Side-chain swaps in a minibinder against a Dysgonomonas immunity protein

The target, an Immunity protein 63 domain-containing protein from Dysgonomonas (possibly a single domain of it): MERYAKRIIRNLQNQIIKGTYNPKEGLVYGLSDSPFGDIYCIYRLEKDILTCFTLFEPEVPDKAEREVLAYLEGLNKEPGGGCFYIDNILSRIIFAVDYEISRETDTPSFDSFCTLGFYRFKKDRQILYWMLTGKMAKNPDVKLRRY

The starting 92-residue minibinder: MSEEDYKKMLNDVKPFVGSPKGSPSSARSNLRLFYLMFKILKELGPEAYEKFKEENKGLSPEDIAENYMELVGEMALEKLKKLEEENGESSN

A model of the two together, with the target as the first chain:
């Protein structure tokens, strides 16, 4: 894990994501704060498979669950790999993606894998935030300008 | 009390983020714990961390931050176990 952790953190830094490697647990974790909700991620190696889980901070209210699931189903049909779903424990949106290290020619590439969870949320996170909270941003005084 | 005080606290404690003792080892449980730890840090605010530093000023700054995260981690693990019980998930 350690040699992959350095490369993961370098890729996260290119996206202004604060990454930290915990050698005791063999985990890289990352946090990206945003006025449209924070994004939490972890990376774990088990055998030859790197897994990234990315969690979107805003809670999915019960009354919005059906609409959110339909939206996520649409996102899951897009090419690019991984899967969006609602975590039943936290009631929050998770994106999961795997990378098999032994298959160097597979898509996504290793570098694309490292940031895929962040990129999948980047495009839609304003809409998701609005669907989940009814607000345009966490700080209502902040105008929508850039993602 | 301020956002700058919150950011200072985060910089102190970030190196000590990890699974608390007795935590499950699955990647999903680790993600949930990381989220819950940060939620607890936000709920307590930097004031709680400053009070903890004052009560423990005989320790090094690193030991203070590590011990504080151990407490936050224990709180997060307890909260996760309760949530897992409420949703019928008890495996790791």
């Amino acid at each position: 894990m350690e040699r992959y952790a350095k490369r993961i953190i370098r890729n996260l830094q290119n996206q202004i994501i604060k990454g930290t490697y915990n050698p005791k647990e063999g985990l890289v974790y990352g946090l990206s704060d945003s006025p449209f909700g924070d994004i939490y991620c972890i990376y774990r190696l088990e055998k030859d498979i790197l897994t990234c889980f990315t969690l979107f901070e805003p809670e999915v209210p019960d009354k919005a669950e059906r609409e959110v699931l339909a939206y996520l189903e649409g996102l899951n049909k897009e090419p690019g790999g991984g899967c969006f779903y609602i975590d039943n424990i936290l009631s929050r949106i998770i994106f999961a993606v795997d990378y098999e290290i032994s298959r160097e020619t597979d898509t996504p590439s290793f570098d694309s894998f490292c940031t895929l969870g962040f990129y999948r949320f980047k495009k839609d996170r304003q809409i998701l935030y609005w669907m989940l909270t009814g607000k345009m941003a966490k700080n209502p005084d902040v105008k929508l300008r850039r993602y | 009390m301020s956002e700058e005080d919150y950011k200072k606290m985060l910089n102190d404690v970030k190196p000590f983020v990890g699974s608390p003792k007795g935590s499950p080892s699955s990647a999903r449980s680790n993600l949930r714990l990381f989220y819950l730890m940060f939620k607890i840090l936000k709920e307590l605010g930097p004031e709680a961390y400053e009070k903890f530093k004052e009560e423990n000023k005989g320790l090094s700054p690193e030991d203070i931050a590590e011990n504080y995260m151990e407490l936050v981690g224990e709180m997060a693990l307890e909260k996760l176990k309760k949530l897992e019980e409420e949703n019928g998930e008890s495996s790791n």

The site spanned the target's strands and neighboring loops. The binder's second helix lay across target Y29, Y40, I42, F53 and L55, with charged residues such as R44, E57 and D87 nearby. Its fourth helix reached the target loop holding I89, while its first helix and the following loop approached target K18 and N22. All structures, and every verdict on whether a swap helped, hurt or preserved binding, came from computation rather than measurement.

Each variant was built on the current lead, initially the starting design. Swaps always refer to binder residues.

In simulations, A27S+R32M+L80A+L83Y bound far less favorably than the current lead. No reliable pose emerged, so its new contacts were unknown. Binder A27 had rested against target R44 and F53, while binder R32 had formed a salt bridge with target D87, which methionine cannot do. The two leucines had only grazed the target's I89 loop. No single swap could be blamed.

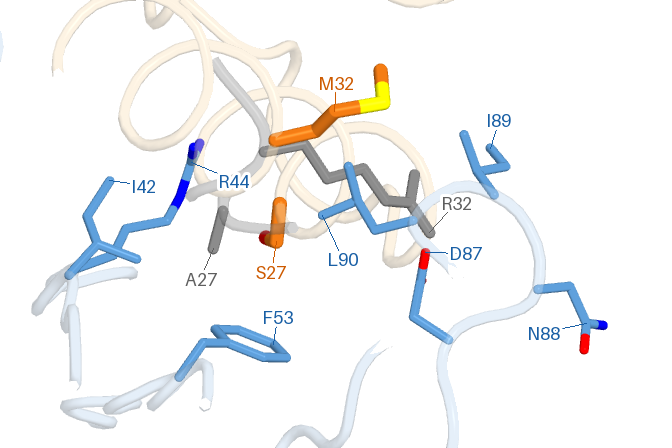
R32M and A27S near target R44, F53 and D87, with old side chains in gray, new ones in orange and target residues in blue. Here and below, any dashes link polar atoms that lie close in one sampled model; a bond that most other predictions lack is treated as absent in the text.

V17E+S25D+R28W+R32N appeared to impair predicted binding severely, again leaving the pose uncertain. Binder V17 had touched target Y29, S25 had made a backbone hydrogen bond to target R44, and R28 had leaned on target F53. Besides altering these positions, the set removed the charge paired with target D87.

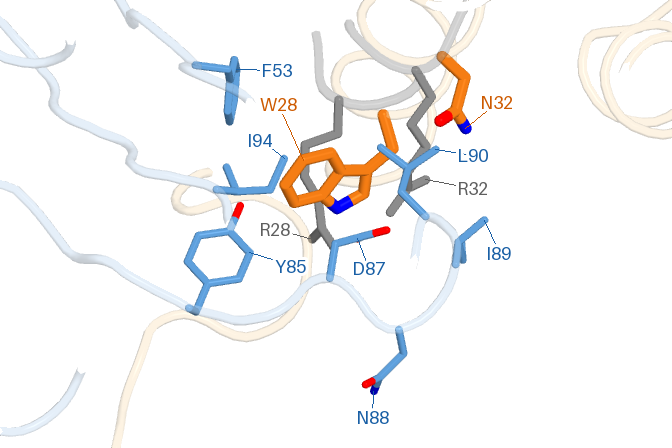
R28W and R32N near target F53, Y85, D87 and I89.

For E84V, predicted affinity was far lower than the current lead's. In the fourth helix, the glutamate had rested against target I89. The valine instead met target K18, Y29, G30 and L31, because the binder adopted a different pose. New hydrophobic contacts can therefore signal a displaced binder rather than a better fit.

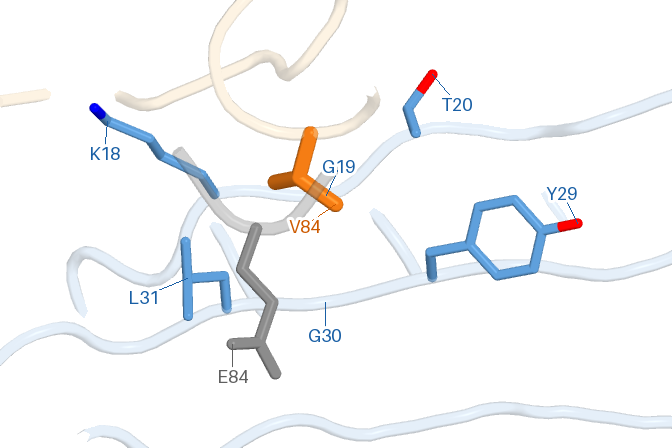
E84V with target K18, Y29, G30 and L31, the old binder overlaid on the new pose.

The modelled F34W variant bound less favorably than the current lead. In the second helix, tryptophan kept phenylalanine's contact with target Y29 and added target Y40. However, binder V17 lost its backbone hydrogen bond to target N22, and binder K42 lost its salt bridge to target E57. The larger ring may have disturbed the seating of the rest of the interface.

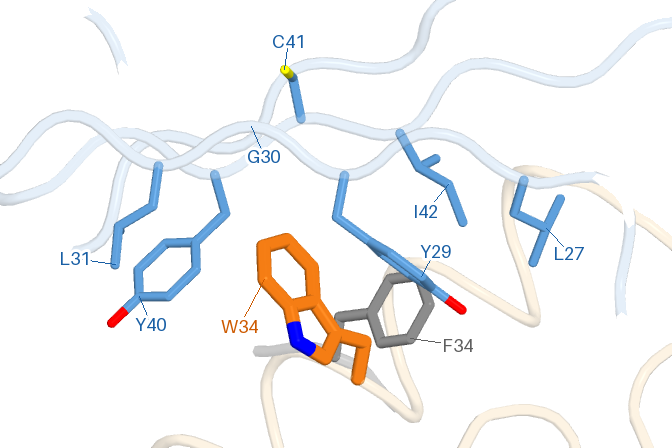
F34W among target Y29, Y40 and I42.

L31I appeared to improve predicted binding, and it was carried forward as the current lead. This second-helix residue sat in a hydrophobic patch formed by target Y40, C41, I42, F53 and L55. Isoleucine kept those contacts and gave up target I94, so its own contacts did not explain the gain. Branching closer to the backbone may have let the helix settle better: binder F34 now also reached target G30, Y40, C41 and I42.

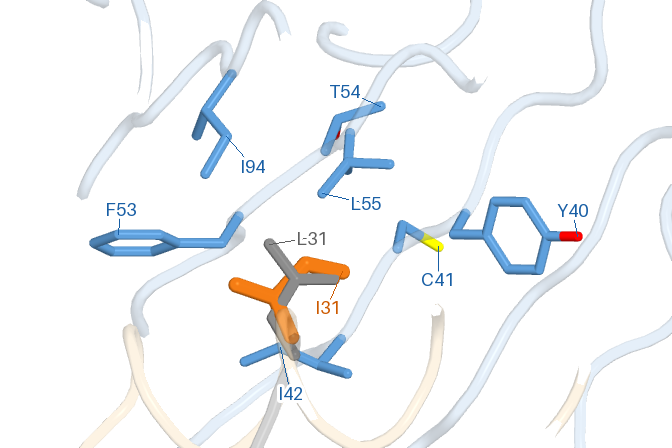
L31I among target Y40, I42, F53, L55 and I94.

With N30Q, computed affinity was lower than the current lead's. The second-helix asparagine had fitted against target L27 and I42 while hydrogen bonding to target R44. Glutamine kept that bond but contacted only R44. Despite some new contacts elsewhere, binder S19 lost its hydrogen bonds to target E25, and binder I31 lost touch with target Y40. The same amide on a longer side chain seemed to fit less well.

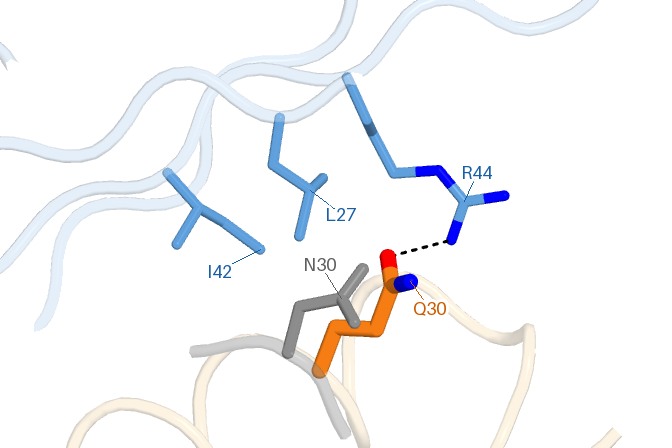
N30Q beside target L27, I42 and R44.

In the modelled complex, P15L+S25A+S26G+F34Y bound much less favorably than the current lead. Binder positions 15 and 26 remained marginal to the interface. Alanine at 25 kept the backbone bond to target R44 but lacked serine's additional hydrogen bond. Tyrosine at 34 retained target Y29 and Y40 while losing G30, C41 and I42, suggesting that its hydroxyl was awkward there, though the swap was not tested alone.

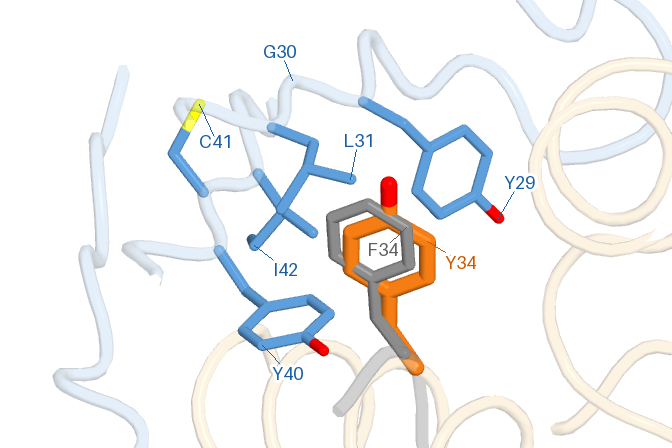
F34Y with target Y29, G30, Y40, C41 and I42.

R32Y+F34Y+L80P+E89V appeared to weaken predicted binding sharply. Binder Y32 replaced the salt bridge to target D87 with a hydrogen bond, and binder Y34 lost target G30 and C41. Valine at 89 gave up the glutamate's contacts with target N88 and I89, and the pose shifted. Proline at 80, lacking a backbone NH, may also have disrupted the fourth helix.

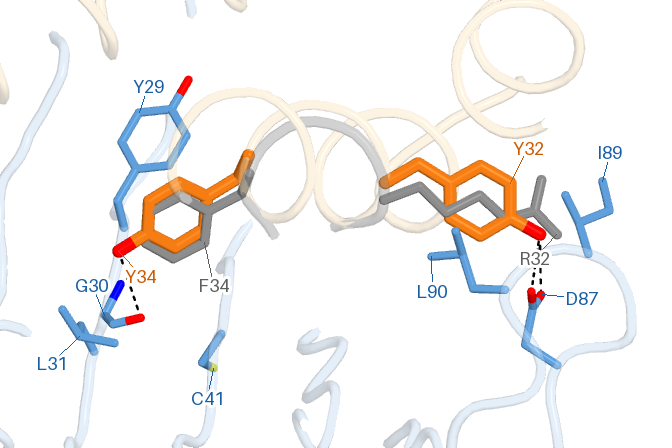
F34Y and R32Y with target Y29, C41, D87 and L90.

The predicted affinity of S19A was similar to that of the current lead, which was retained. In the loop after the first helix, serine had hydrogen bonded to target E25 through both backbone and side chain. Alanine kept the backbone bond and added one to target Y29. The hydroxyl thus seemed dispensable.

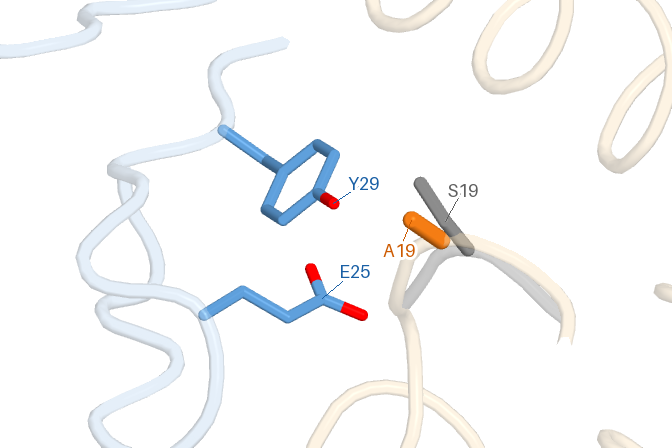
S19A beside target E25 and Y29.

In simulations, K14F bound far less favorably than the current lead. The first-helix lysine had sat near the like charge of target K18, and phenylalanine removed that pairing and met target T20 and Y29. But the pose shifted, and the binder's loop lost its hydrogen bonds to target N22 and E25. Any local benefit was apparently outweighed.

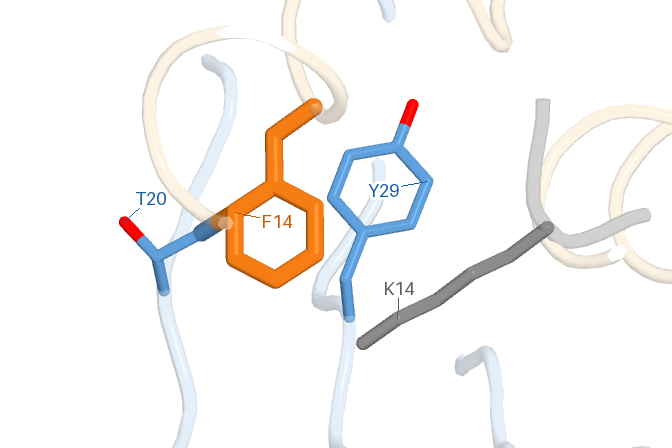
K14F with target T20 and Y29, the old binder superimposed on the new pose.

S25R+Y35I+F38L+K42A appeared to do substantial harm to predicted binding. Binder R25 kept only the backbone bond to target R44. Along the second helix, isoleucine at 35 lost tyrosine's hydrogen bond and packing with target R92, leucine at 38 no longer reached target L31, and alanine at 42 gave up salt bridges to target D38 and E57. Each swap removed something, so their shares could not be separated.

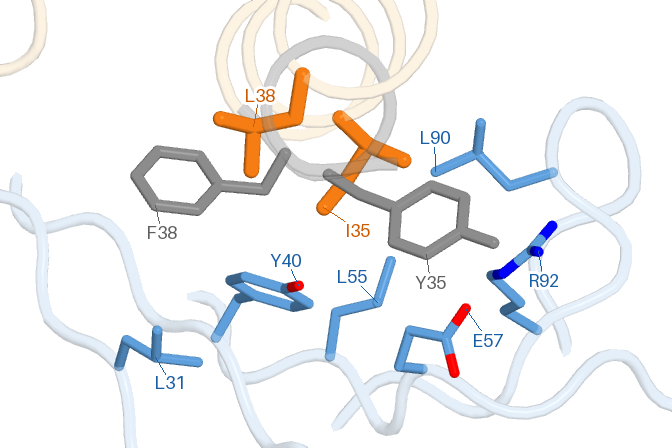
Y35I and F38L near target L31, Y40, L55 and R92.

For N11G+V17L+S19D+S26A, modelled affinity was lower than the current lead's. Binder positions 11 and 26 had contributed little direct contact. Leucine at 17 kept the backbone bond to target N22 but lost valine's contact with target Y29. Aspartate at 19 placed a negative charge beside target E25, a plausible repulsion that neither serine nor alanine had introduced.

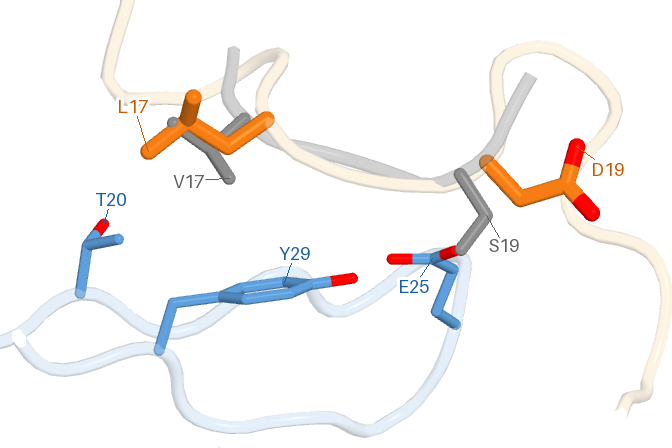
V17L and S19D near target T20, E25 and Y29.

The simulated K14R+R28D+I31L+E89T variant bound far less favorably than the current lead, and its placement could not be trusted. The set kept a positive charge at the position near target K18, put an acid where arginine had lain against target F53, and altered a contact with target I89. It also restored the leucine that had been less favorable at binder position 31, although that alone need not explain so large a loss.

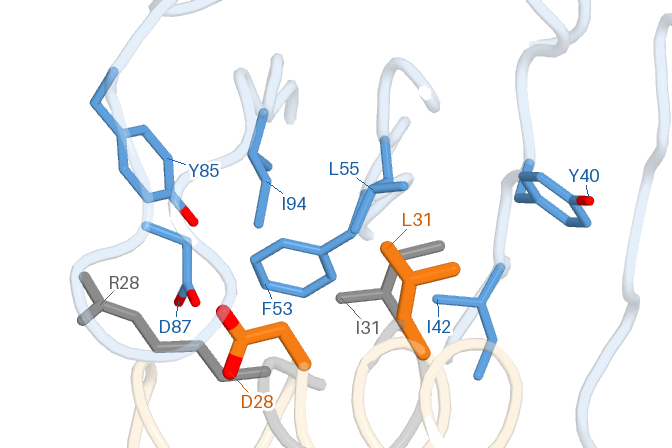
I31L and R28D with target Y40, I42, F53 and D87.

R28Q+I31S+R32K+L36V appeared to impair predicted binding greatly, and it too lacked a dependable pose. Binder I31 had filled the central hydrophobic patch, for which small, polar serine was probably ill suited. The other swaps shortened side chains that had contacted target F53, D87, I89 and L90. Keeping a positive charge at binder position 32 was not enough to preserve the interface.

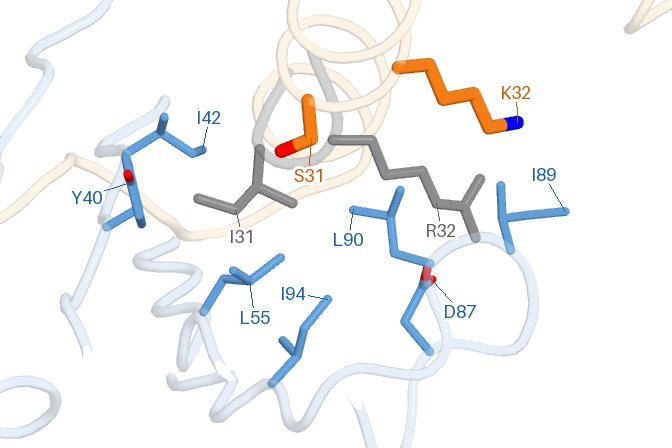
I31S and R32K near target Y40, I42, L55 and D87, the variant overlaid on the earlier design's pose.

With K7D+K14F+V17F+K39Q, predicted affinity was higher, and this variant became the current lead. Binder F14 lay against target K18, G19, T20 and L31, while binder F17 preserved the contacts with target N22 and Y29. Binder Q39 added a hydrogen bond to target Y40, and binder E66 gained a salt bridge to target K24. Position 7 had no lasting contact before or after. Since K14F alone had fared badly, its companions presumably helped accommodate the ring, but none could be credited individually.

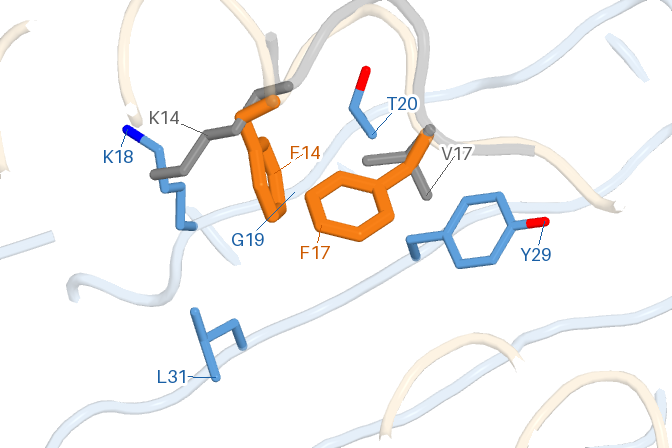
K14F and V17F with target K18, G19, T20, Y29 and L31.

In simulations, F17M+G18R+F34R+E89K bound much less favorably than the current lead. The pose shifted, taking binder positions 17 and 18 from around target N22 and Y29 over to target N88. Binder R34 and K89 made no sustained contact with the target. Replacing a ring in the hydrophobic center with a charge was a likely contributor, though the other swaps could also have mattered.

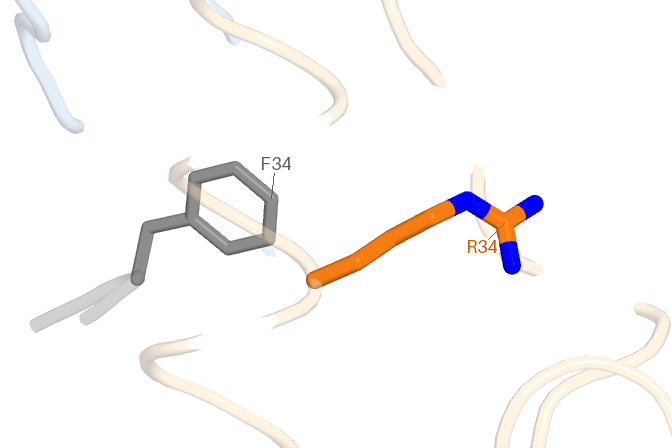
F34R with the old binder laid over the new pose and no target residue near enough to draw.

The best design overall carried K7D+K14F+V17F+L31I+K39Q. It had a confidently modelled interface and was predicted to bind far more favorably than the starting design.

Its sequence: MSEEDYDKMLNDVFPFFGSPKGSPSSARSNIRLFYLMFQILKELGPEAYEKFKEENKGLSPEDIAENYMELVGEMALEKLKKLEEENGESSN

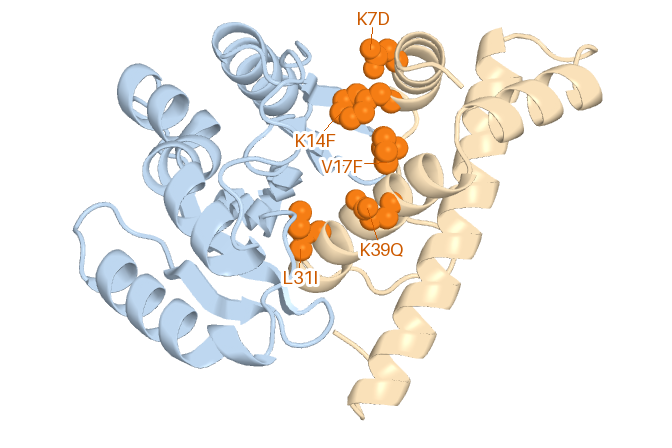
The whole final complex, with the target in pale blue, the binder in pale orange and side chains that differ from the start as orange spheres.

For this target, the predictions favored a closely fitted hydrophobic face on the binder's second helix. Isoleucine at binder position 31 and phenylalanine at 34 covered the patch around target Y29, Y40, I42, F53 and L55, while short, polar asparagine at 30 bridged target I42 and R44. Binder Y35 and F38 extended that face, and binder R32 and K42 paired with target D87 and with D38 and E57, although these four were changed only in groups.

Toward the edges, the models favored keeping binder E84 by target I89 and preserving the loop's backbone bonds to target N22 and E25, with serine or alanine at 19. Phenylalanine at 14 was favored only in the set that included F17, Q39 and D7. The predictions argued against tryptophan at 34, glutamine at 30 and valine at 84. Less directly, they discouraged tyrosine or arginine at 34, serine at 31 and an acid facing target E25. Added contacts counted for little when the rest of the binder lost its seat.